A minibinder against the arsenate reductase ArsC

The target was ArsC from Pseudomonadota, an enzyme that reduces arsenate to arsenite. Its site comprised several strand residues and the helices and loops around them.

Target sequence: MSTSLSTSMPVVRVLILCTGNSARSIMAEGAINALGRGRVLAYSAGSRPTGQVHPLALAQLARAGFAVGTPHSKSWDCFAAPGCPPMDFVITVCDNAAGETCPVWPGQPVRAHWSLPDPAAPAPHPEAQEAAFGAVFAEILRRVHAWLGDAPEALDQAALVERLRAIPIHPAPGAFDHAAP

Starting sequence of the 93-residue minibinder: MSVKEFVDEEELEEKLEEVKEAVKEGKNGFRLVKFTYEDKYGVELEFFPGTRTVEIPIFGKKKPHRKVYSLDEVKSVEDVIELTAKELKKVEQ

Folding the sequences together gives this model.
Amino acid sequence: MSTSLSTSMPVVRVLILCTGNSARSIMAEGAINALGRGRVLAYSAGSRPTGQVHPLALAQLARAGFAVGTPHSKSWDCFAAPGCPPMDFVITVCDNAAGETCPVWPGQPVRAHWSLPDPAAPAPHPEAQEAAFGAVFAEILRRVHAWLGDAPEALDQAALVERLRAIPIHPAPGAFDHAAP
Amino acid sequence: MSVKEFVDEEELEEKLEEVKEAVKEGKNGFRLVKFTYEDKYGVELEFFPGTRTVEIPIFGKKKPHRKVYSLDEVKSVEDVIELTAKELKKVEQ
């Protein structure tokens, strides 16, 4: 049972929500999929998806060496339809999505809120925009590393819940000086 | 060995029909078929009618492997099996 348990253990599924599903949720999805080692799989969706992934979100993932395939901006209805496999966790990353009336999620996922500033908010010049994406991505990475550690394949559901609840979500002052509040 | 020997073809056919119907109706959704290939790799077939995609994450090697295909490339269970086999060859290299 021992070695086959690691290949046959249930995948933990995480849905990351943001209104547009173009920047923050895309970066969080990509980071979790890259670091989840096949134990934790992330998906992302939005309440009002833009239909397009922001190029600076993709640039951050590429710079980190994360091979994320072709992420898509999509409606959160994808994950609430009858017959949908249930999510184990639902994490909102923007305040608008946290305040919106969301679908009833199958399976009663564990909820968390990882508030992040919008890196796509208007910036005075392109380099400021890039810096905003970098700062938000760095905070996403800090939270994902704190959650999953080096060996997420060794973590059971209870450990994942406990670790998620322990993450400090209040970064140091000035961490997002280039991003909109 | 052939992917056909490891996947539940009846389940795959059922899920693919549900996905195609959702595409026709303009509905969102998510459908999943999963299996273990040769006691080595976990394979998932993840269907998204809203974006018209199938994603094929494969587990059991050091580095994660995932490929996304358009549902326009998928007319039958056989097409899905062929695409999965293609991705498994890459993982084994």
């Amino acid at each position: 049972m021992s070695t086959s348990l690691s290949t046959s253990m249930p995948v933990v599924r995480v849905l990351i929500l943001c209104t547009g599903n173009s920047a923050r949720s895309i970066m969080a999805e990509g980071a979790i999929n890259a670091l989840g080692r096949g134990r934790v799989l992330a998906y992302s969706a939005g309440s009002r998806p833009t239909g397009q992934v922001h190029p600076l979100a993709l640039a951050q993932l590429a710079r980190a060496g994360f091979a994320v395939g072709t992420p898509h901006s999509k409606s959160w209805d994808c994950f609430a339809a009858p017959g949908c496999p249930p999510m184990d966790f639902v994490i909102t990353v923007c305040d608008n999505a946290a305040g919106e009336t969301c679908p009833v999620w199958p399976g009663q996922p564990v909820r968390a809120h990882w508030s992040l500033p919008d890196p796509a908010a208007p910036a005075p010049h392109p380099e400021a925009q890039e810096a905003a994406f970098g700062a938000v991505f760095a905070e996403i990475l800090r939270r994902v590393h704190a959650w999953l550690g080096d060996a997420p394949e060794a973590l059971d559901q209870a450990a994942l819940v406990e670790r998620l609840r322990a993450i400090p979500i209040h970064p140091a002052p000035g961490a997002f000086d280039h991003a909109a509040p | 060995m052939s992917v056909k020997e490891f996947v539940d073809e009846e389940e795959l056919e059922e899920k693919l029909e549900e996905v195609k119907e959702a595409v026709k109706e303009g509905k969102n959704g998510f459908r999943l078929v999963k299996f273990t290939y040769e006691d080595k790799y976990g394979v998932e077939l993840e269907f998204f009618p809203g974006t018209r995609t199938v994603e094929i994450p494969i587990f059991g090697k050091k580095k994660p492997h995932r490929k996304v295909y358009s549902l326009d490339e998928v007319k039958s269970v056989e097409d899905v099996i062929e695409l999965t086999a293609k991705e498994l060859k890459k993982v084994e290299q």

All structures and outcomes described here were computed rather than measured, and real binding may differ.

In the starting model, binder E44 and E46 formed salt bridges from the second strand to target R13, and E46 also hydrogen-bonded to target Y43. Binder F30, L32 and F48 covered a patch that included target Y43, F79 and P85, while binder F59 lay against target G38 and L41. Each round applied one or more replacements to the best design so far, called the current lead.

Round 1 replaced P with I at position 57, in the binder's third strand, and on this prediction binding would be weaker. The proline had no stable contact, whereas isoleucine reached target L41. Elsewhere, however, binder F30 left target C84, and binder R31 lost its hydrogen bond to the backbone of target P82. These losses may have outweighed the new hydrophobic contact, and proline was retained.

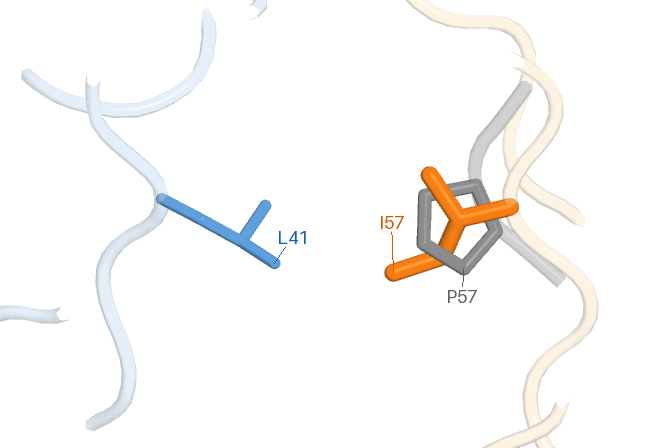
P to I at position 57 beside target L41, with the old side chain in gray, the new one in orange and target residues in blue. Only one of the repeated predictions is pictured each time, with dashes for its possible hydrogen bonds; some don't hold up in repeat predictions, and the text doesn't count them.

For round 2, L to H at position 32 in the first strand, the predicted binding outlook was strongly negative. Leucine had rested against target P85, but with histidine the binder could not be placed reliably. A polar ring was probably a poor partner for the nonpolar face of proline.

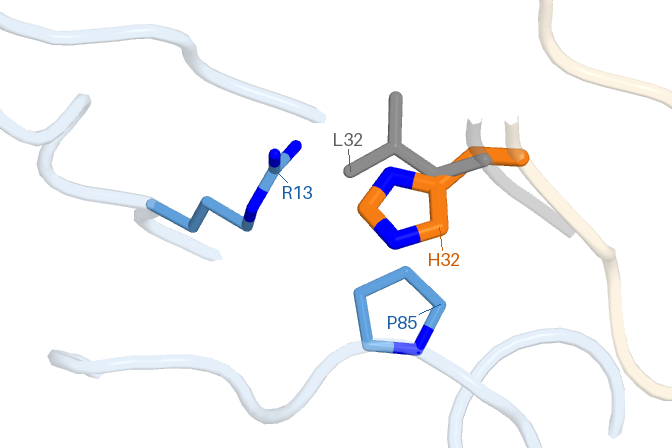
L to H at position 32, with target R13 and P85.

In the round 3 variant, P to L at position 64, the modelled interaction was greatly strengthened. The proline, in the fourth strand, had only grazed target N33 and A34, whereas leucine settled against target N33 and L41. Binder F59 also gained target V11. The longer nonpolar side chain plausibly extended the packing around L41, and removing proline may have suited the strand. This variant became the current lead.

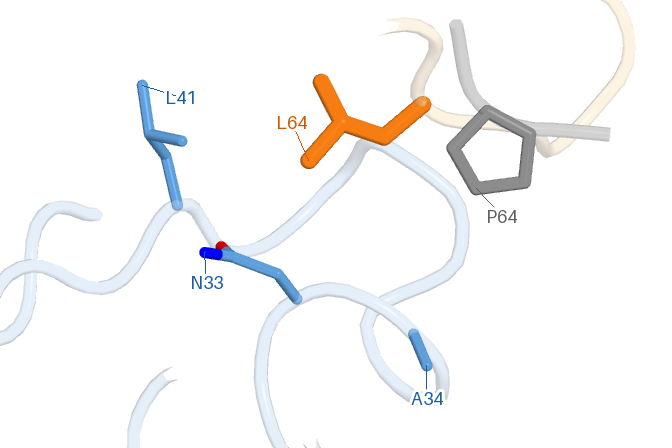
P to L at position 64, with target N33, A34 and L41.

In round 4, E to N at position 44 was expected to lower affinity sharply. Glutamate had paired with target R13, and the asparagine variant had no dependable docking arrangement. A neutral amide cannot form a salt bridge, which suggested that the charge mattered.

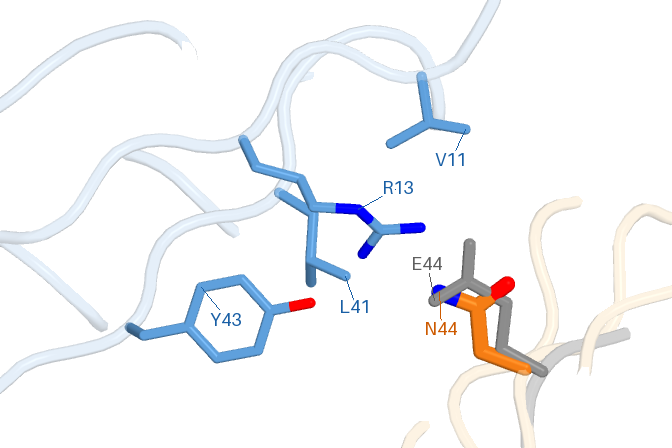
E to N at position 44, with target V11, R13, L41 and Y43.

Round 5 combined R to Q at position 31 with E to A at position 44, and predicted affinity stood far below that of the current lead. Binder R31 had only brushed target P82 and G83, while E44 had held target R13. No trustworthy complex emerged. Loss of the acid was the likelier cause given round 4, although the replacements were not separated.

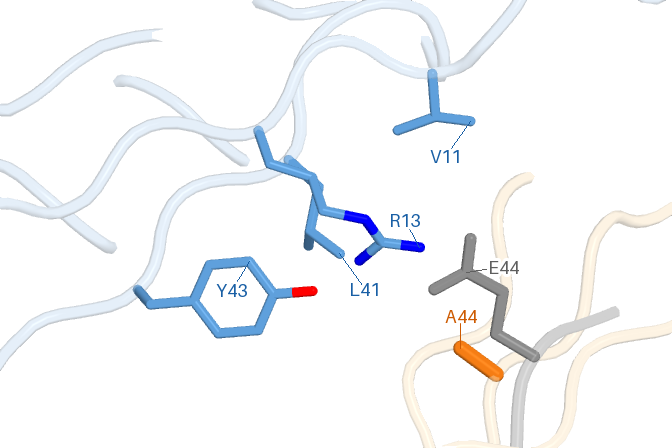
E to A at position 44, with target V11, R13, L41 and Y43.

Round 6 paired E to F at position 46 with K to S at position 62, and the computed change in binding was a large decrease. The binder adopted a different orientation, in which F46 touched target L41 and Y43 without the glutamate's salt bridge or hydrogen bond. Binder loop residue 62, formerly near target R37 and paired with target E153, now skimmed target S75, D77 and C78. Either lost charge pair could have contributed.

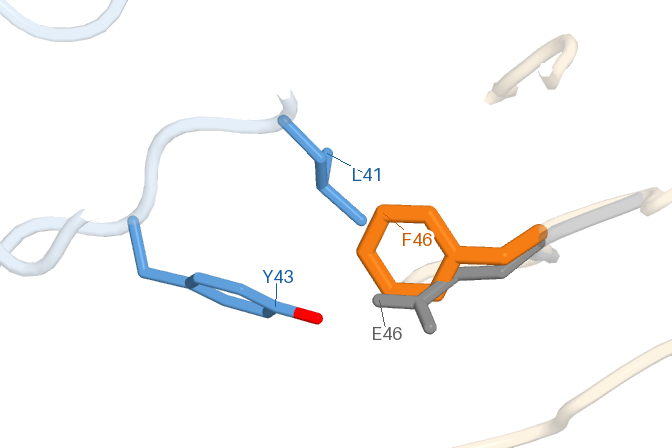
E to F at position 46, with target L41 and Y43 and the old binder superimposed on the new pose.

Round 7 introduced L to D at position 64, which on this prediction would make binding much weaker. Leucine had covered target N33 and L41, whereas aspartate left the binder's placement uncertain. Burying a charge against a hydrophobic side chain is costly, so the result supported a nonpolar role for this position.

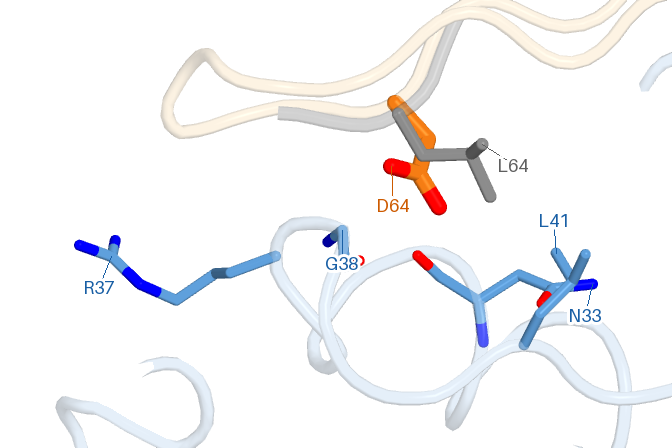
L to D at position 64, with target N33, R37, G38 and L41.

For round 8, G to N at position 29 with F to Y at position 59, the computed outlook was strongly negative. The loop glycine had lightly touched target D77, C78, A81 and C84, and the phenylalanine had lain against target V11, G38 and L41. The variant gave no reliable complex. Asparagine might have crowded the loop, or the added hydroxyl might have disturbed the packing, but this round could not distinguish the two.

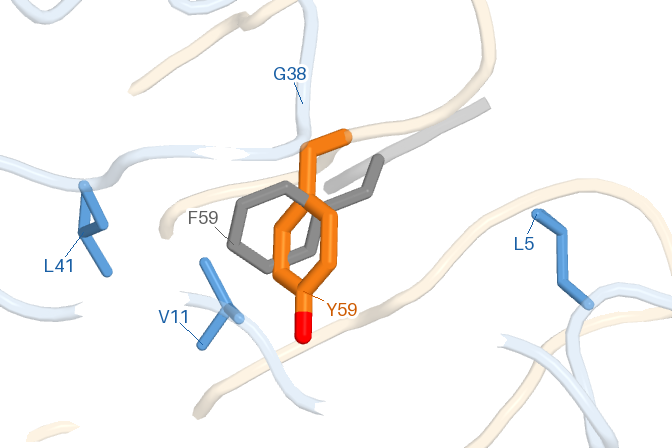
F to Y at position 59, with target L5, V11, G38 and L41.

In the round 9 variant, D to S at position 72, the predicted interaction was weakened. Neither residue at this binder loop position made lasting contact with the target. The salt bridge from binder K62 to target E153 disappeared, but the contacts offered no direct explanation.

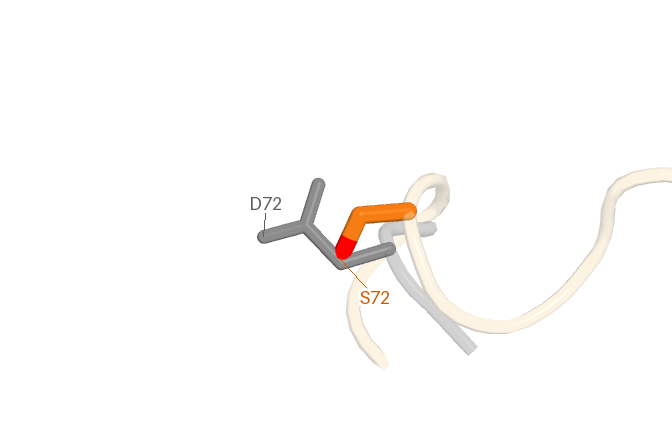
D to S at position 72, with no target residue near enough to draw.

In round 10, P to A at position 57 and K to R at position 61 were together expected to lower affinity greatly. In the current lead, P57 had come to touch target L41, which alanine did not, while loop position 61 had no persistent contact in either form. Binder F59 also left target G38 and L41, and binder E46 lost its salt bridge to target R13. The sheet may have shifted, although neither replacement could be blamed alone.

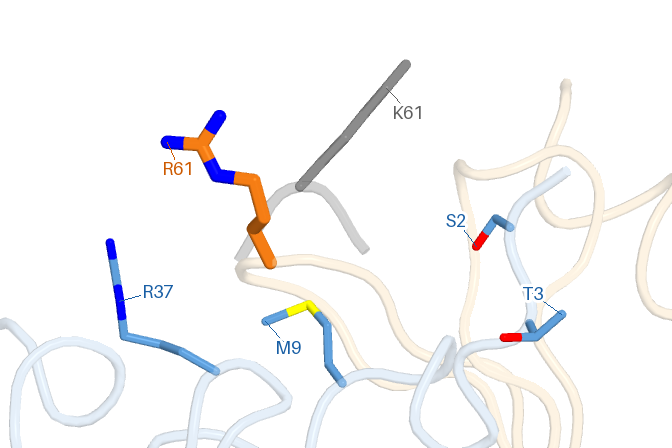
K to R at position 61, with target S2, T3, M9 and R37.

After E to V at position 46 in round 11, predicted affinity stood far below that of the current lead. Valine still touched target Y43 but could neither hydrogen-bond to it nor pair with target R13. Other contacts rearranged, bringing binder E55 near the like charge of target E29. Nonpolar contact appeared to be no substitute for the carboxylate, consistent with round 6.

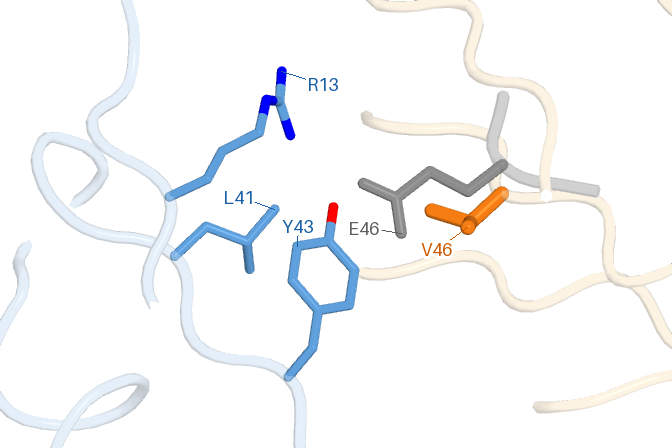
E to V at position 46, with target R13, L41 and Y43.

Round 12 combined Y to L at binder position 41 with L to V at position 64, and the computed change was a large decrease in binding. Position 41, in the second strand, had no steady partner before or after. Valine gave up leucine's hold on target N33 and L41 and only grazed target G38 and A67, while binder K62 lost its salt bridge to target E153. Valine was perhaps too short, though the other replacement may have contributed.

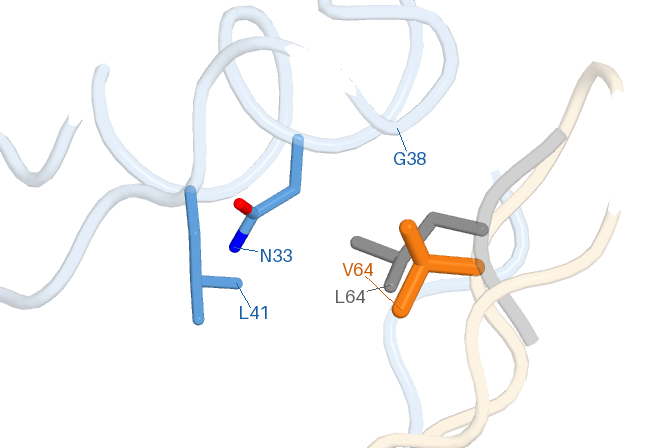
L to V at position 64, with target N33, G38 and L41.

Round 13 tested G to A at position 42, which by prediction would weaken binding. This second-strand position stayed out of regular contact, and the only difference was a new contact between binder F48 and target C78, leaving the decline unexplained. The round 3 design remained the current lead.

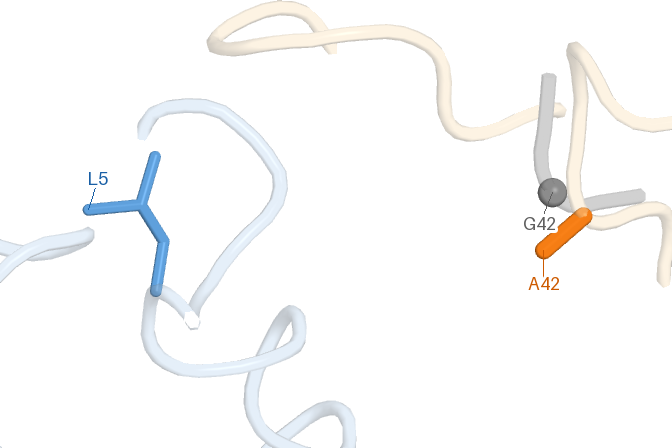
G to A at position 42, with target L5.

For round 14, K to D at position 61, the predicted outlook was positive. Neither loop side chain engaged the target consistently, but nearby binder K63 gained a backbone-to-backbone hydrogen bond with target R37. An acid in this lysine-rich stretch may have eased repulsion near the arginine or altered the loop's shape. The replacement was carried forward.

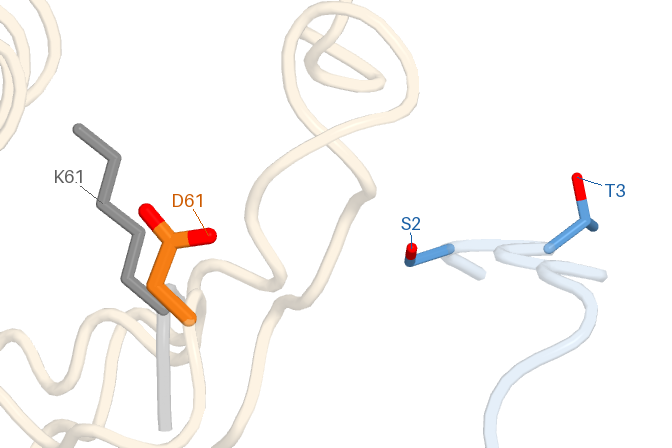
K to D at position 61, with target S2 and T3.

In the round 15 variant, I to L at position 56 with E to L at position 92, the modelled interaction was strengthened. These positions, in the third strand and second helix, had no stable target contact before or after. Binder F48 gained target K74, while binder N28 left target D77 and binder K62 lost its salt bridge to target E153. The contacts did not explain the gain or assign it to either replacement, and both entered the current lead.

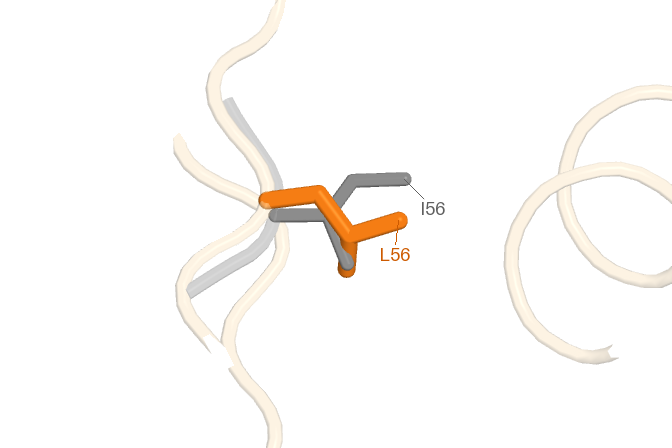
I to L at position 56, with no target residue near enough to draw.

In round 16, F to Y at position 59 alone was expected to leave affinity about intact. Tyrosine met the same target residues as phenylalanine, V11, G38 and L41, with some contacts exchanged elsewhere. This tolerance cast suspicion on position 29 in round 8, although the current lead had changed in between. Phenylalanine was retained.

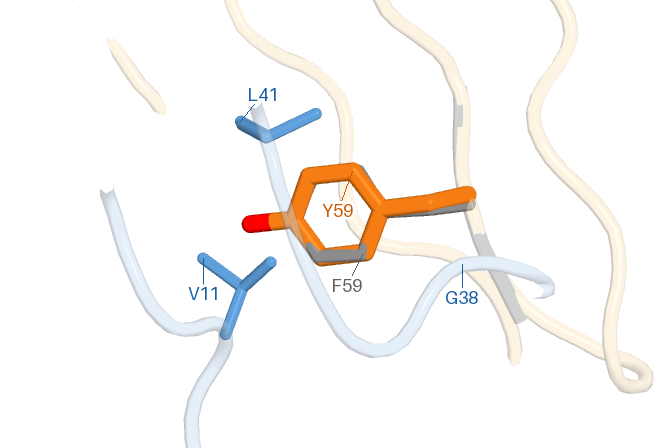
F to Y at position 59, with target V11, G38 and L41.

After F to L at position 48 in round 17, computed affinity stood far below that of the current lead. The ring had extended from the second strand to target K74 and F79, and with leucine the binding mode was unresolved. Hydrophobicity alone seemed insufficient where a broad aromatic face had been.

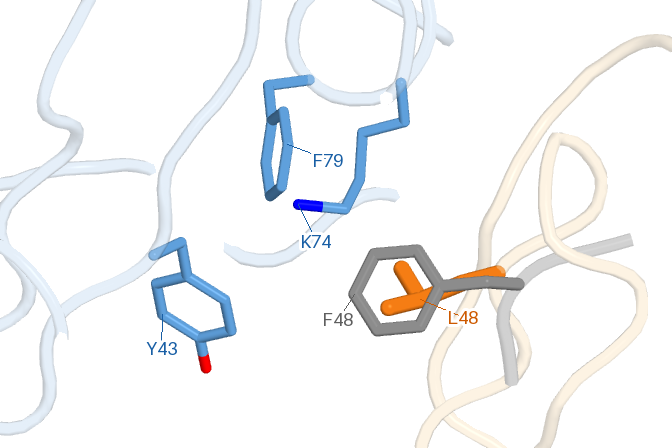
F to L at position 48, with target Y43, K74 and F79.

Round 18 combined E to D at position 44 with K to R at position 86, and predicted binding showed essentially no change. Aspartate kept the salt bridge to target R13, position 86 in the second helix had no regular contact in either form, and contacts around binder F30 were reshuffled. Set beside the asparagine and alanine variants, this suggested that charge mattered more than length at position 44. Neither replacement was adopted.

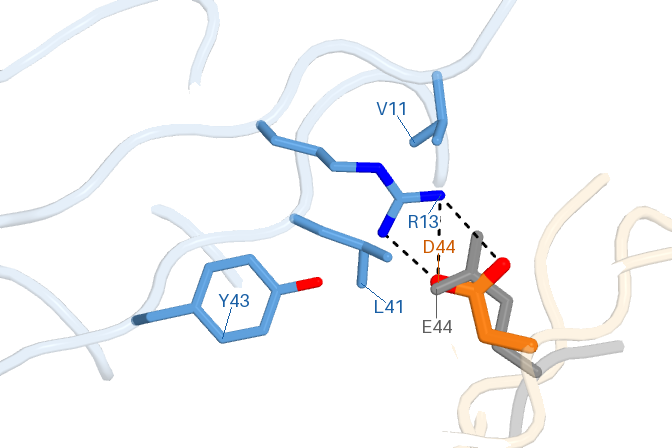
E to D at position 44, with target V11, R13, L41 and Y43.

The best design overall was that of round 15, carrying P to L at position 64, K to D at position 61, I to L at position 56 and E to L at position 92. It was predicted to bind far better than the starting design, and its interface was modelled with confidence.

Final sequence: MSVKEFVDEEELEEKLEEVKEAVKEGKNGFRLVKFTYEDKYGVELEFFPGTRTVELPIFGDKKLHRKVYSLDEVKSVEDVIELTAKELKKVLQ

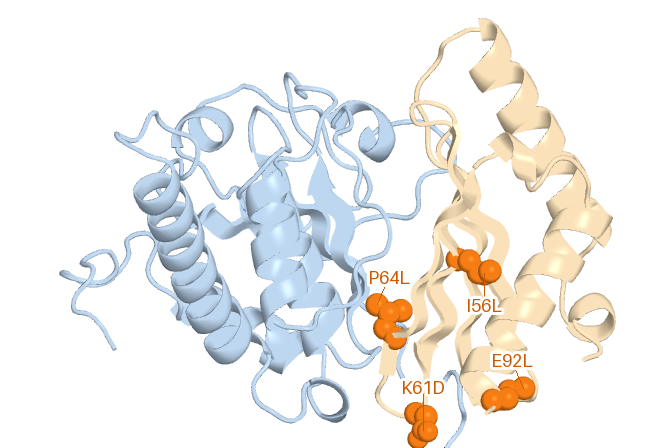
The whole final complex, with the target in pale blue, the binder in pale orange and side chains that differ from the start as orange spheres.

Taken together, the predictions favored a binder that offered two acids to target R13, with nonpolar packing on either side. Position 44 accepted glutamate or aspartate, and glutamate at position 46 also hydrogen-bonded to target Y43. On one side, they favored leucine at position 32 against target P85 and phenylalanine at position 48 against target K74 and F79, alongside binder F30, which was never varied. On the other, they favored leucine at position 64, proline at position 57 and either phenylalanine or tyrosine at position 59, all gathered around target L41, with aspartate preferred to lysine at position 61. They disfavored neutralizing either acid facing R13, putting histidine at position 32 or aspartate at position 64, and trading the ring at position 48 for leucine. Binder G42 and D72, and possibly G29, also appeared best left unchanged despite making little contact with the target.